The target is a barstar family protein from Actinomycetes.

Target sequence: MWLALVRDSGCGPSRPVQPPGRTFHLDGRHATEAAGFWCALGEAVNGPGGYFGCNLDALDDCLGGGFGATAPFTLAWHASHVARRHLGNLISPWDGRFHNYFDKILKVFADHRIEVLLR

Starting binder sequence: SAEDRRFRAVLIRSLRAAEALRRAGNPQLEATFKFLIANLVDSLDRGDRRQARRFARFLNRIHYEVFGN

The two are predicted to dock like this:
Amino acid sequence: MWLALVRDSGCGPSRPVQPPGRTFHLDGRHATEAAGFWCALGEAVNGPGGYFGCNLDALDDCLGGGFGATAPFTLAWHASHVARRHLGNLISPWDGRFHNYFDKILKVFADHRIEVLLR
Amino acid sequence: SAEDRRFRAVLIRSLRAAEALRRAGNPQLEATFKFLIANLVDSLDRGDRRQARRFARFLNRIHYEVFGN
């Protein structure tokens, strides 16, 4: 039984997938690095310790449905200026050029019919 | 099966990662690994191999982001 592999680890069952039309509240106050944003997004969608992506490709996968939340939904992004400032001018490890990671996050949401409310 | 062996390997590596994060004092990432492990196990117990492969992919991706491998 697969459950026996994790029994003593403290792992528990996952949270149910939320229906479409939900509004999730992202606490943006600590999104000073990419990791901070991903932790906040995971908490907003799946609760404390939750996961909803760890990079742009993973977010795209998560938004494909059947996990966490069902598009379309609304993301109320509180204190979004923190990520705009800190993630708005990152150096890409692939080509060494500055890119706006904040805008790339928004584009992935937009591609999946997620309305993002920047607060 | 070969796929079952791969799932078992992902589970073992991910459990070790969660323990390492606990010992390093990183309860946020420990909790996230445990969350994903629980989802993988639940998918496997339901026989939902498509979702099991998805969570294994999530675990492999976050492992690489955290540990570089």

All structures and binding effects described here are predicted by computation, and none is an experimental measurement.

The first round changes binder Leu36, in helix 2, to Tyr, and the variant comes out far behind the starting design in the prediction. Leu36 rests against target Tyr51, whereas the Tyr variant has no reliable bound arrangement. A larger, more polar ring may not fit here. The starting design remains the current lead.

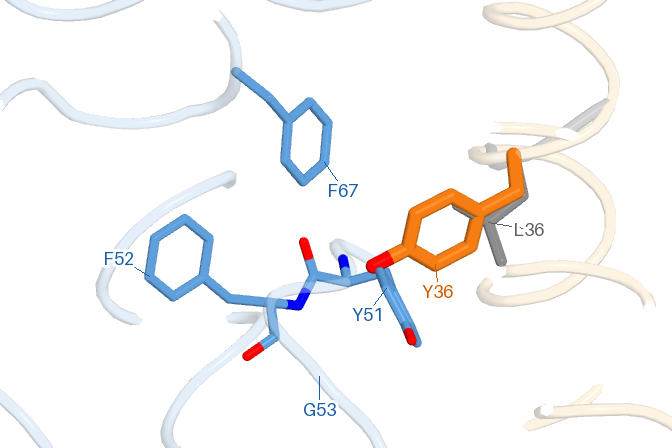
Leu36 to Tyr, overlaid on the earlier pose, with the old side chain gray, the new one orange and target Tyr51, Phe52, Gly53 and Phe67 blue. Dashes in these pictures mark polar contacts in a single prediction; the text goes by what most predictions agree on, which may be fewer bonds.

Changing binder Val41, also in helix 2, to Met puts the design far behind the current lead. Val41 sits against target Trp2 and Val6, and with Met the binder cannot be placed with confidence. The longer side chain probably needs more room than this patch offers.

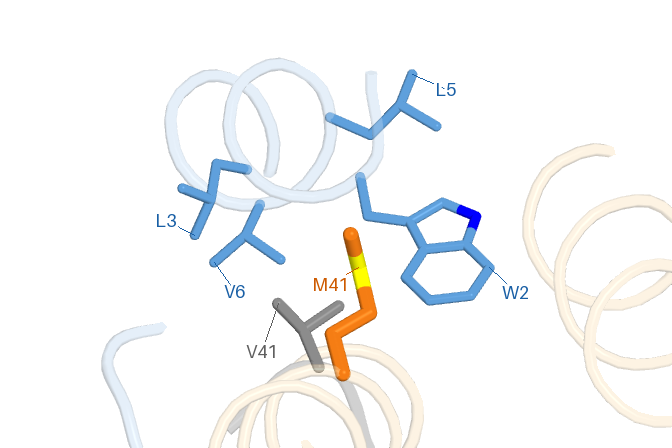
Val41 to Met, beside target Trp2, Leu3, Leu5 and Val6.

Binder Thr32 to Val, in helix 2, comes out about level and is not kept. Thr hydrogen-bonds to the backbone of target Gly49 and touches Tyr51. Val, similar in shape but lacking the hydroxyl, touches both without that bond, which suggests the hydroxyl is dispensable.

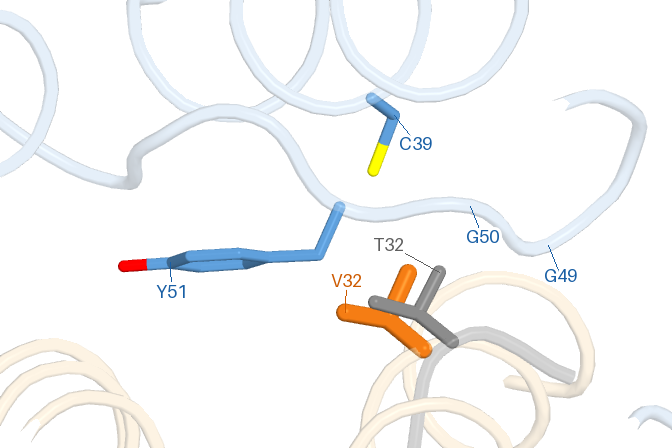
Thr32 to Val, with target Cys39, Gly49, Gly50 and Tyr51.

With binder Lys34 changed to Ser in helix 2, the prediction falls far behind. Lys lies against target Cys11 and hydrogen-bonds to the Ser9 backbone. The variant has no dependable pose, perhaps because Ser lacks both the reach and the charge of Lys.

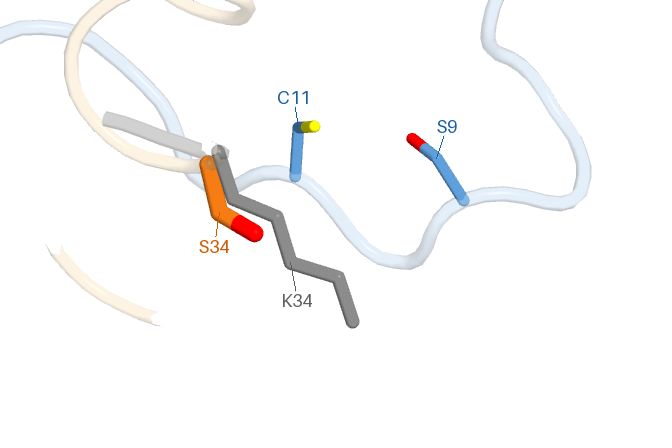
Lys34 to Ser, near target Ser9 and Cys11.

The next round pairs binder Thr32 to Ala with Phe35 to Ser, both in helix 2, and comes out behind. Phe35 fits against target Asn46, Gly50, Tyr51 and Phe67, while Ser holds no lasting contact. Ala32 bonds to target Gly49 through its backbone but leaves Tyr51. New contacts from binder Ala31 to target Gly49 and binder Asn39 to target Phe67 do not compensate. Losing the ring is a likely cost, though the changes are not separated.

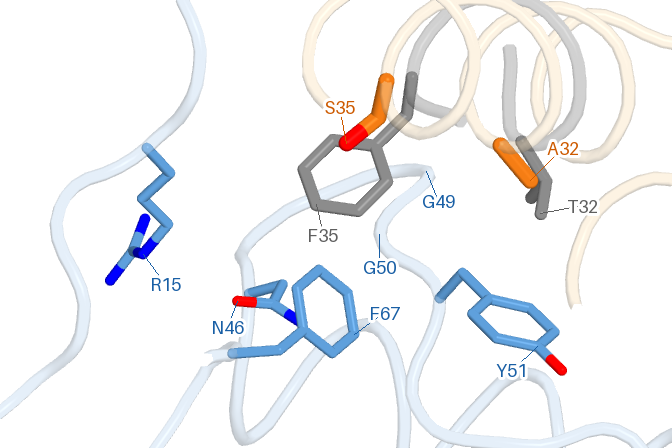
Phe35 to Ser and Thr32 to Ala, with target Asn46, Gly49, Gly50, Tyr51 and Phe67.

Binder Val41 to Ala comes out ahead in the prediction and becomes the current lead. Ala keeps target Trp2 and trades Val6 for Leu3. Binder Asp45 also gains contact with target Met1 and Trp2, including a hydrogen bond to the Trp2 backbone. The smaller side chain may let the target's N-terminus settle differently against helix 2.

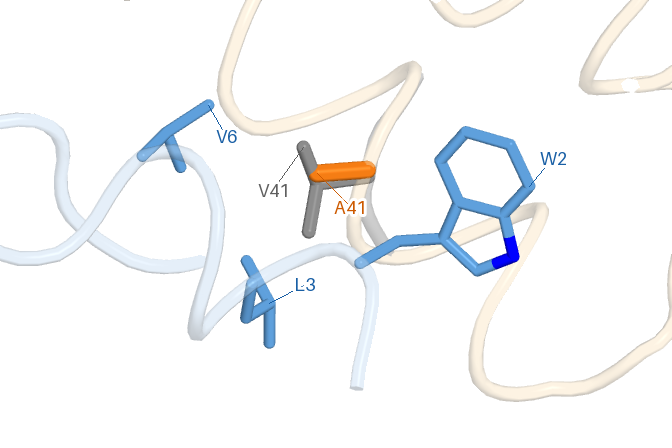
Val41 to Ala, facing target Trp2, Leu3 and Val6.

Together, binder Asp4 to Ile in helix 1 and Ala38 to Glu in helix 2 land far behind the current lead. Position 4 still touches target Trp2, while position 38 shifts from target Cys11 and Gly12 to Leu3, Gly12 and Pro13. Binder Phe7 loses target Trp2, and binder Phe35 loses target Phe67. A bulky charge against this loop may unsettle the fit, but Ile4 could share the blame.

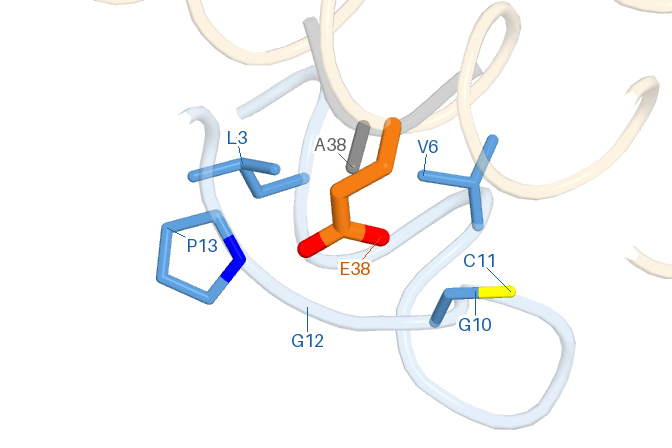
Ala38 to Glu, among target Leu3, Cys11, Gly12 and Pro13.

Binder Lys34 to Met comes out far behind. The Lys contacts with target Ser9 and Cys11 give way to an uncertain pose. Met retains much of the length of Lys, so this result and the Ser variant together suggest that the charged amino group matters.

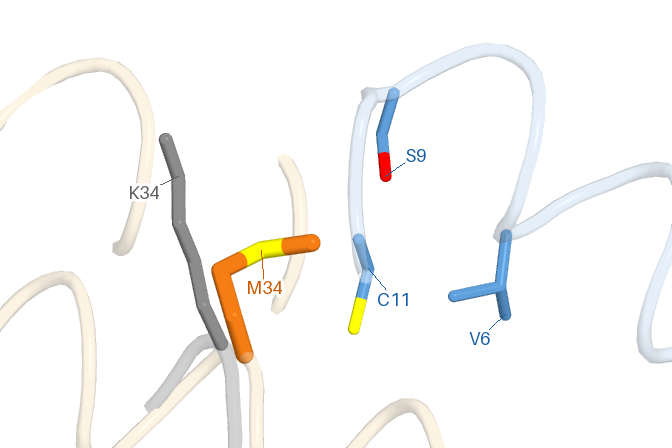
Lys34 to Met, with target Val6, Ser9 and Cys11.

In helix 3, binder Arg61 to Ala moves the prediction ahead and joins Ala41 in the current lead. Arg lies against target Asp57 and Ala58 and forms a salt bridge with target Asp61, whereas Ala only grazes target Cys54. The contacts do not explain the gain.

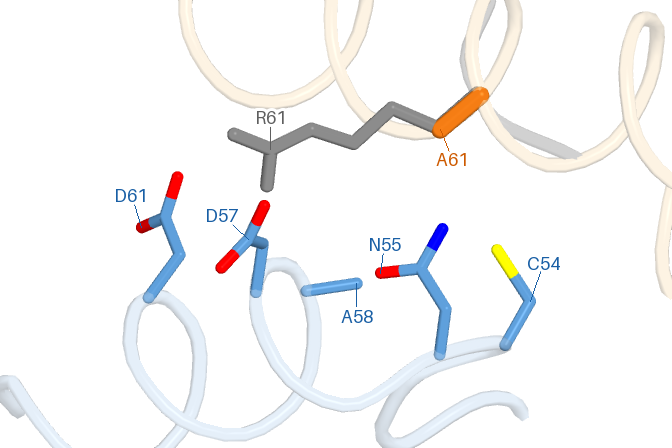
Arg61 to Ala, opposite target Cys54, Asp57, Ala58 and Asp61.

Returning binder Ala41 to Val now leaves the prediction about level, so Ala stays. Val adds target Val6 to the Trp2 and Leu3 contacts, and binder Leu11 reaches target Leu5, but binder Arg8 and Asp45 let go of target Trp2. These shifts may cancel, and the earlier advantage of Ala seems to depend on the surrounding sequence.

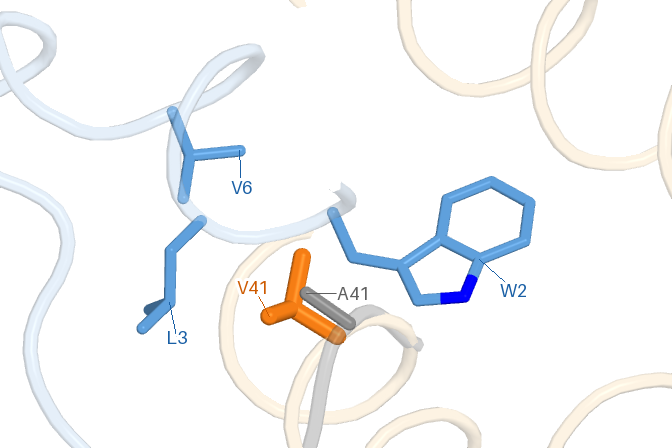
Ala41 to Val, beside target Trp2, Leu3 and Val6.

Binder Asp4 to Asn makes no clear difference and is not carried forward. Both side chains lean on target Trp2, so the negative charge appears unnecessary for this contact.

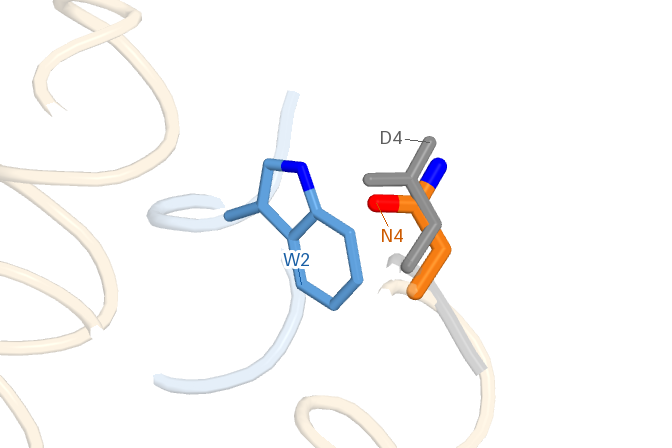
Asp4 to Asn, next to target Trp2.

A round combining binder Asp4 to Gly with Leu44 to Phe, in helix 2, comes out behind. Gly gives up target Trp2, while Phe touches it as Leu does. Binder Phe35 gains target Ser14 and binder Ala38 gains target Cys11 and Gly12, but binder Ile37 loses Cys11. Gly may loosen helix 1, or the larger Phe may shift the packing; this round cannot tell which.

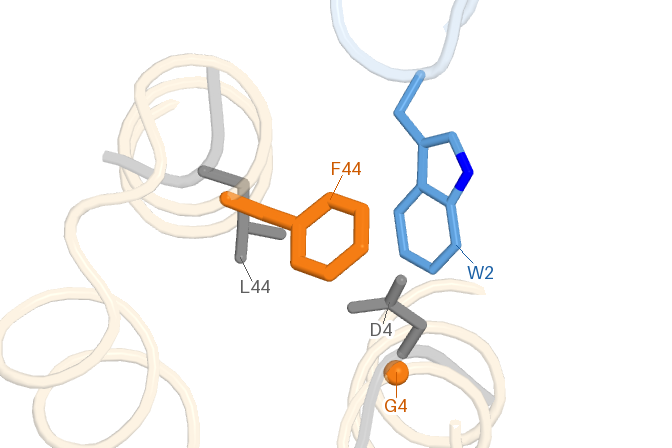
Leu44 to Phe and Asp4 to Gly, around target Trp2.

Binder Phe35 to Asn, with Glu65 to Ala in helix 3, trails far behind the current lead. Asn replaces the ring's broad packing with a hydrogen bond to the backbone of target Gly49. Ala65 gives up contact with target Cys54 and a hydrogen bond to Asn55, and binder Ile62 also loses Cys54. This again suggests that a small polar residue is a poor substitute for Phe35, although that change is never made alone.

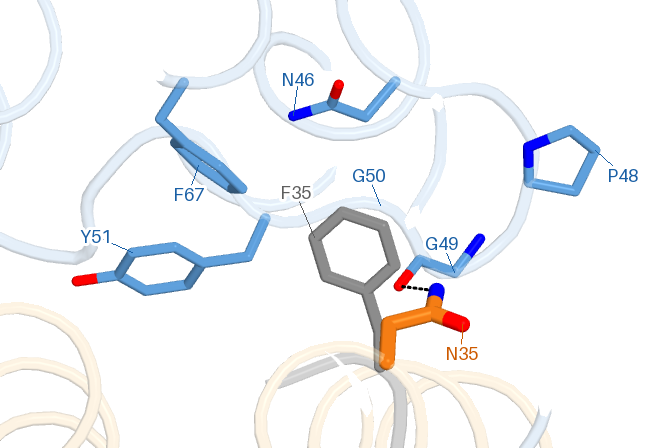
Phe35 to Asn, with target Asn46, Gly49, Gly50, Tyr51 and Phe67.

When binder Phe55 in helix 3 changes to Val, the design falls behind. Phe meets the ring of target Phe67, which Val scarcely reaches, so lost aromatic packing is a plausible cause. Elsewhere, binder Asp42 gains target Ser14, and binder Lys34 loses its hydrogen bond to target Ser9.

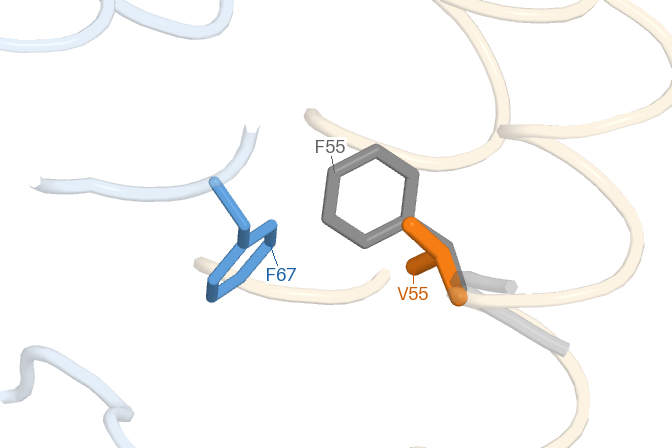
Phe55 to Val, facing target Phe67.

The prediction places binder Leu44 to Thr far behind. Leu lies against target Trp2, and the Thr variant finds no convincing bound position. Shorter, more polar and less suited to a helix, Thr may disturb that contact or the binder's own fold.

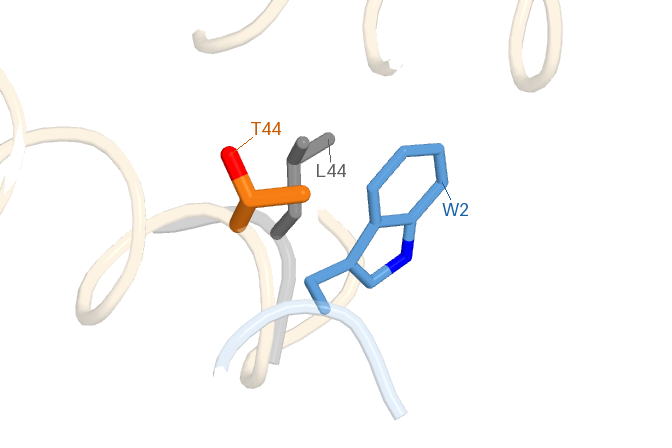
Leu44 to Thr, overlaid on the earlier pose beside target Trp2.

Changing binder Ile62 to Met and Glu65 to Asn, both in helix 3, comes out about even, and neither is kept. Met preserves the packing of Ile against target Tyr51 and Cys54. Asn loses the hydrogen bond to target Asn55 and only brushes Cys54. That bond seems to matter little, unless Met offsets its loss.

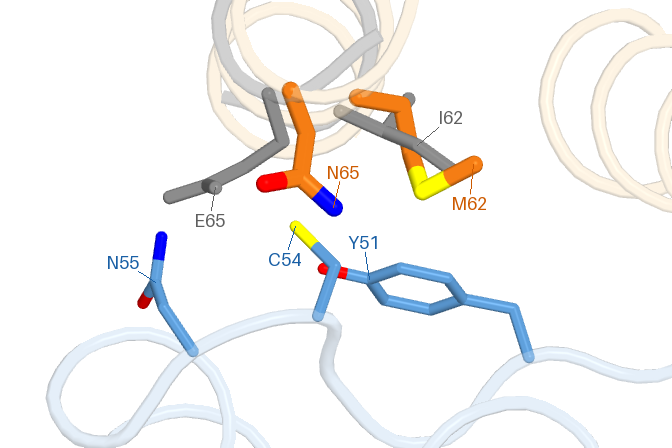
Ile62 to Met and Glu65 to Asn, with target Tyr51, Cys54 and Asn55.

Binder Ala41 to Val, combined with Phe58 to His in helix 3, comes out ahead and becomes the current lead. Like Phe, His touches target Tyr51, Asp61 and Phe67, but it trades Cys62 for Ala58 and adds hydrogen bonds to Tyr51 and Asp61. Val41 moves from target Trp2 and Leu3 to Leu3, Val6 and Arg7. Binder Asp45 gains a salt bridge with target Arg7, and binder Arg54 reaches target Phe67. Binder Asp4 and Phe7 leave target Trp2, and binder Lys34 loses its bond to target Ser9, so that bond alone is unlikely to explain the preference for Lys. Since Val41 by itself is level on the same background, the gain probably comes from the polar ring of His58, alone or together with Val41.

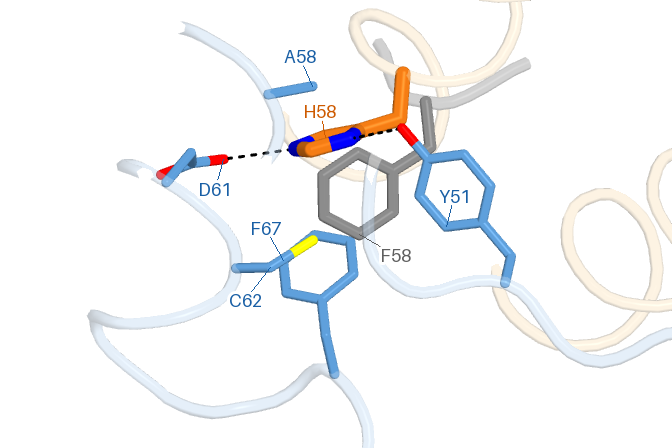
Phe58 to His, among target Tyr51, Ala58, Asp61, Cys62 and Phe67.

This design is the best overall, far ahead of the start in the prediction and with a confidently modelled interface. With position 41 back at Val, it differs from the start only by Phe58 to His and Arg61 to Ala.

Final binder sequence: SAEDRRFRAVLIRSLRAAEALRRAGNPQLEATFKFLIANLVDSLDRGDRRQARRFARHLNAIHYEVFGN

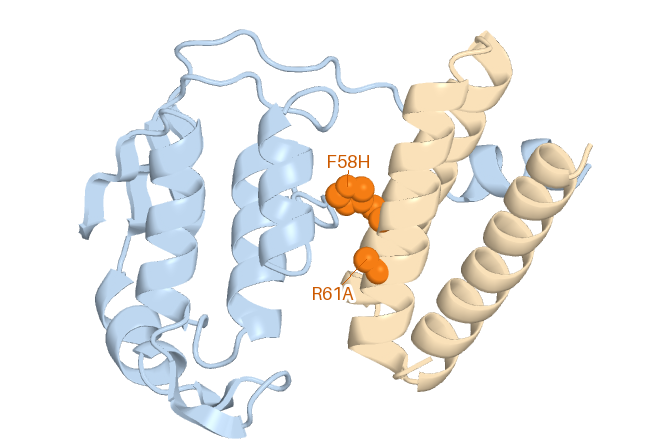
The whole final complex, with the target pale blue, the binder pale orange and the changed side chains, His58 and Ala61, as orange spheres.

The predictions favor a binder that covers target Tyr51 and Phe67 with hydrophobic side chains: Phe at binder positions 35 and 55, Leu at 36, and Ile or possibly Met at 62. Beside them, they favor His at 58, a ring that can both pack and hydrogen-bond. Binder Arg54 and Arg57 form salt bridges with target Asp61, though neither is varied, while binder position 61 does better as Ala than as another Arg.

Toward the target's N-terminus, the predictions favor Lys at binder position 34, a compact Ala or Val at 41, and Leu at 44, even though Leu44 makes no direct target contact in the final model. The binder tolerates Asn at 4 and Val at 32. The single changes to avoid are Tyr at 36, Met at 41, Ser or Met at 34, Thr at 44 and Val at 55. Small polar residues at 35 and Glu at 38 also look unfavorable, on the weaker evidence of paired changes.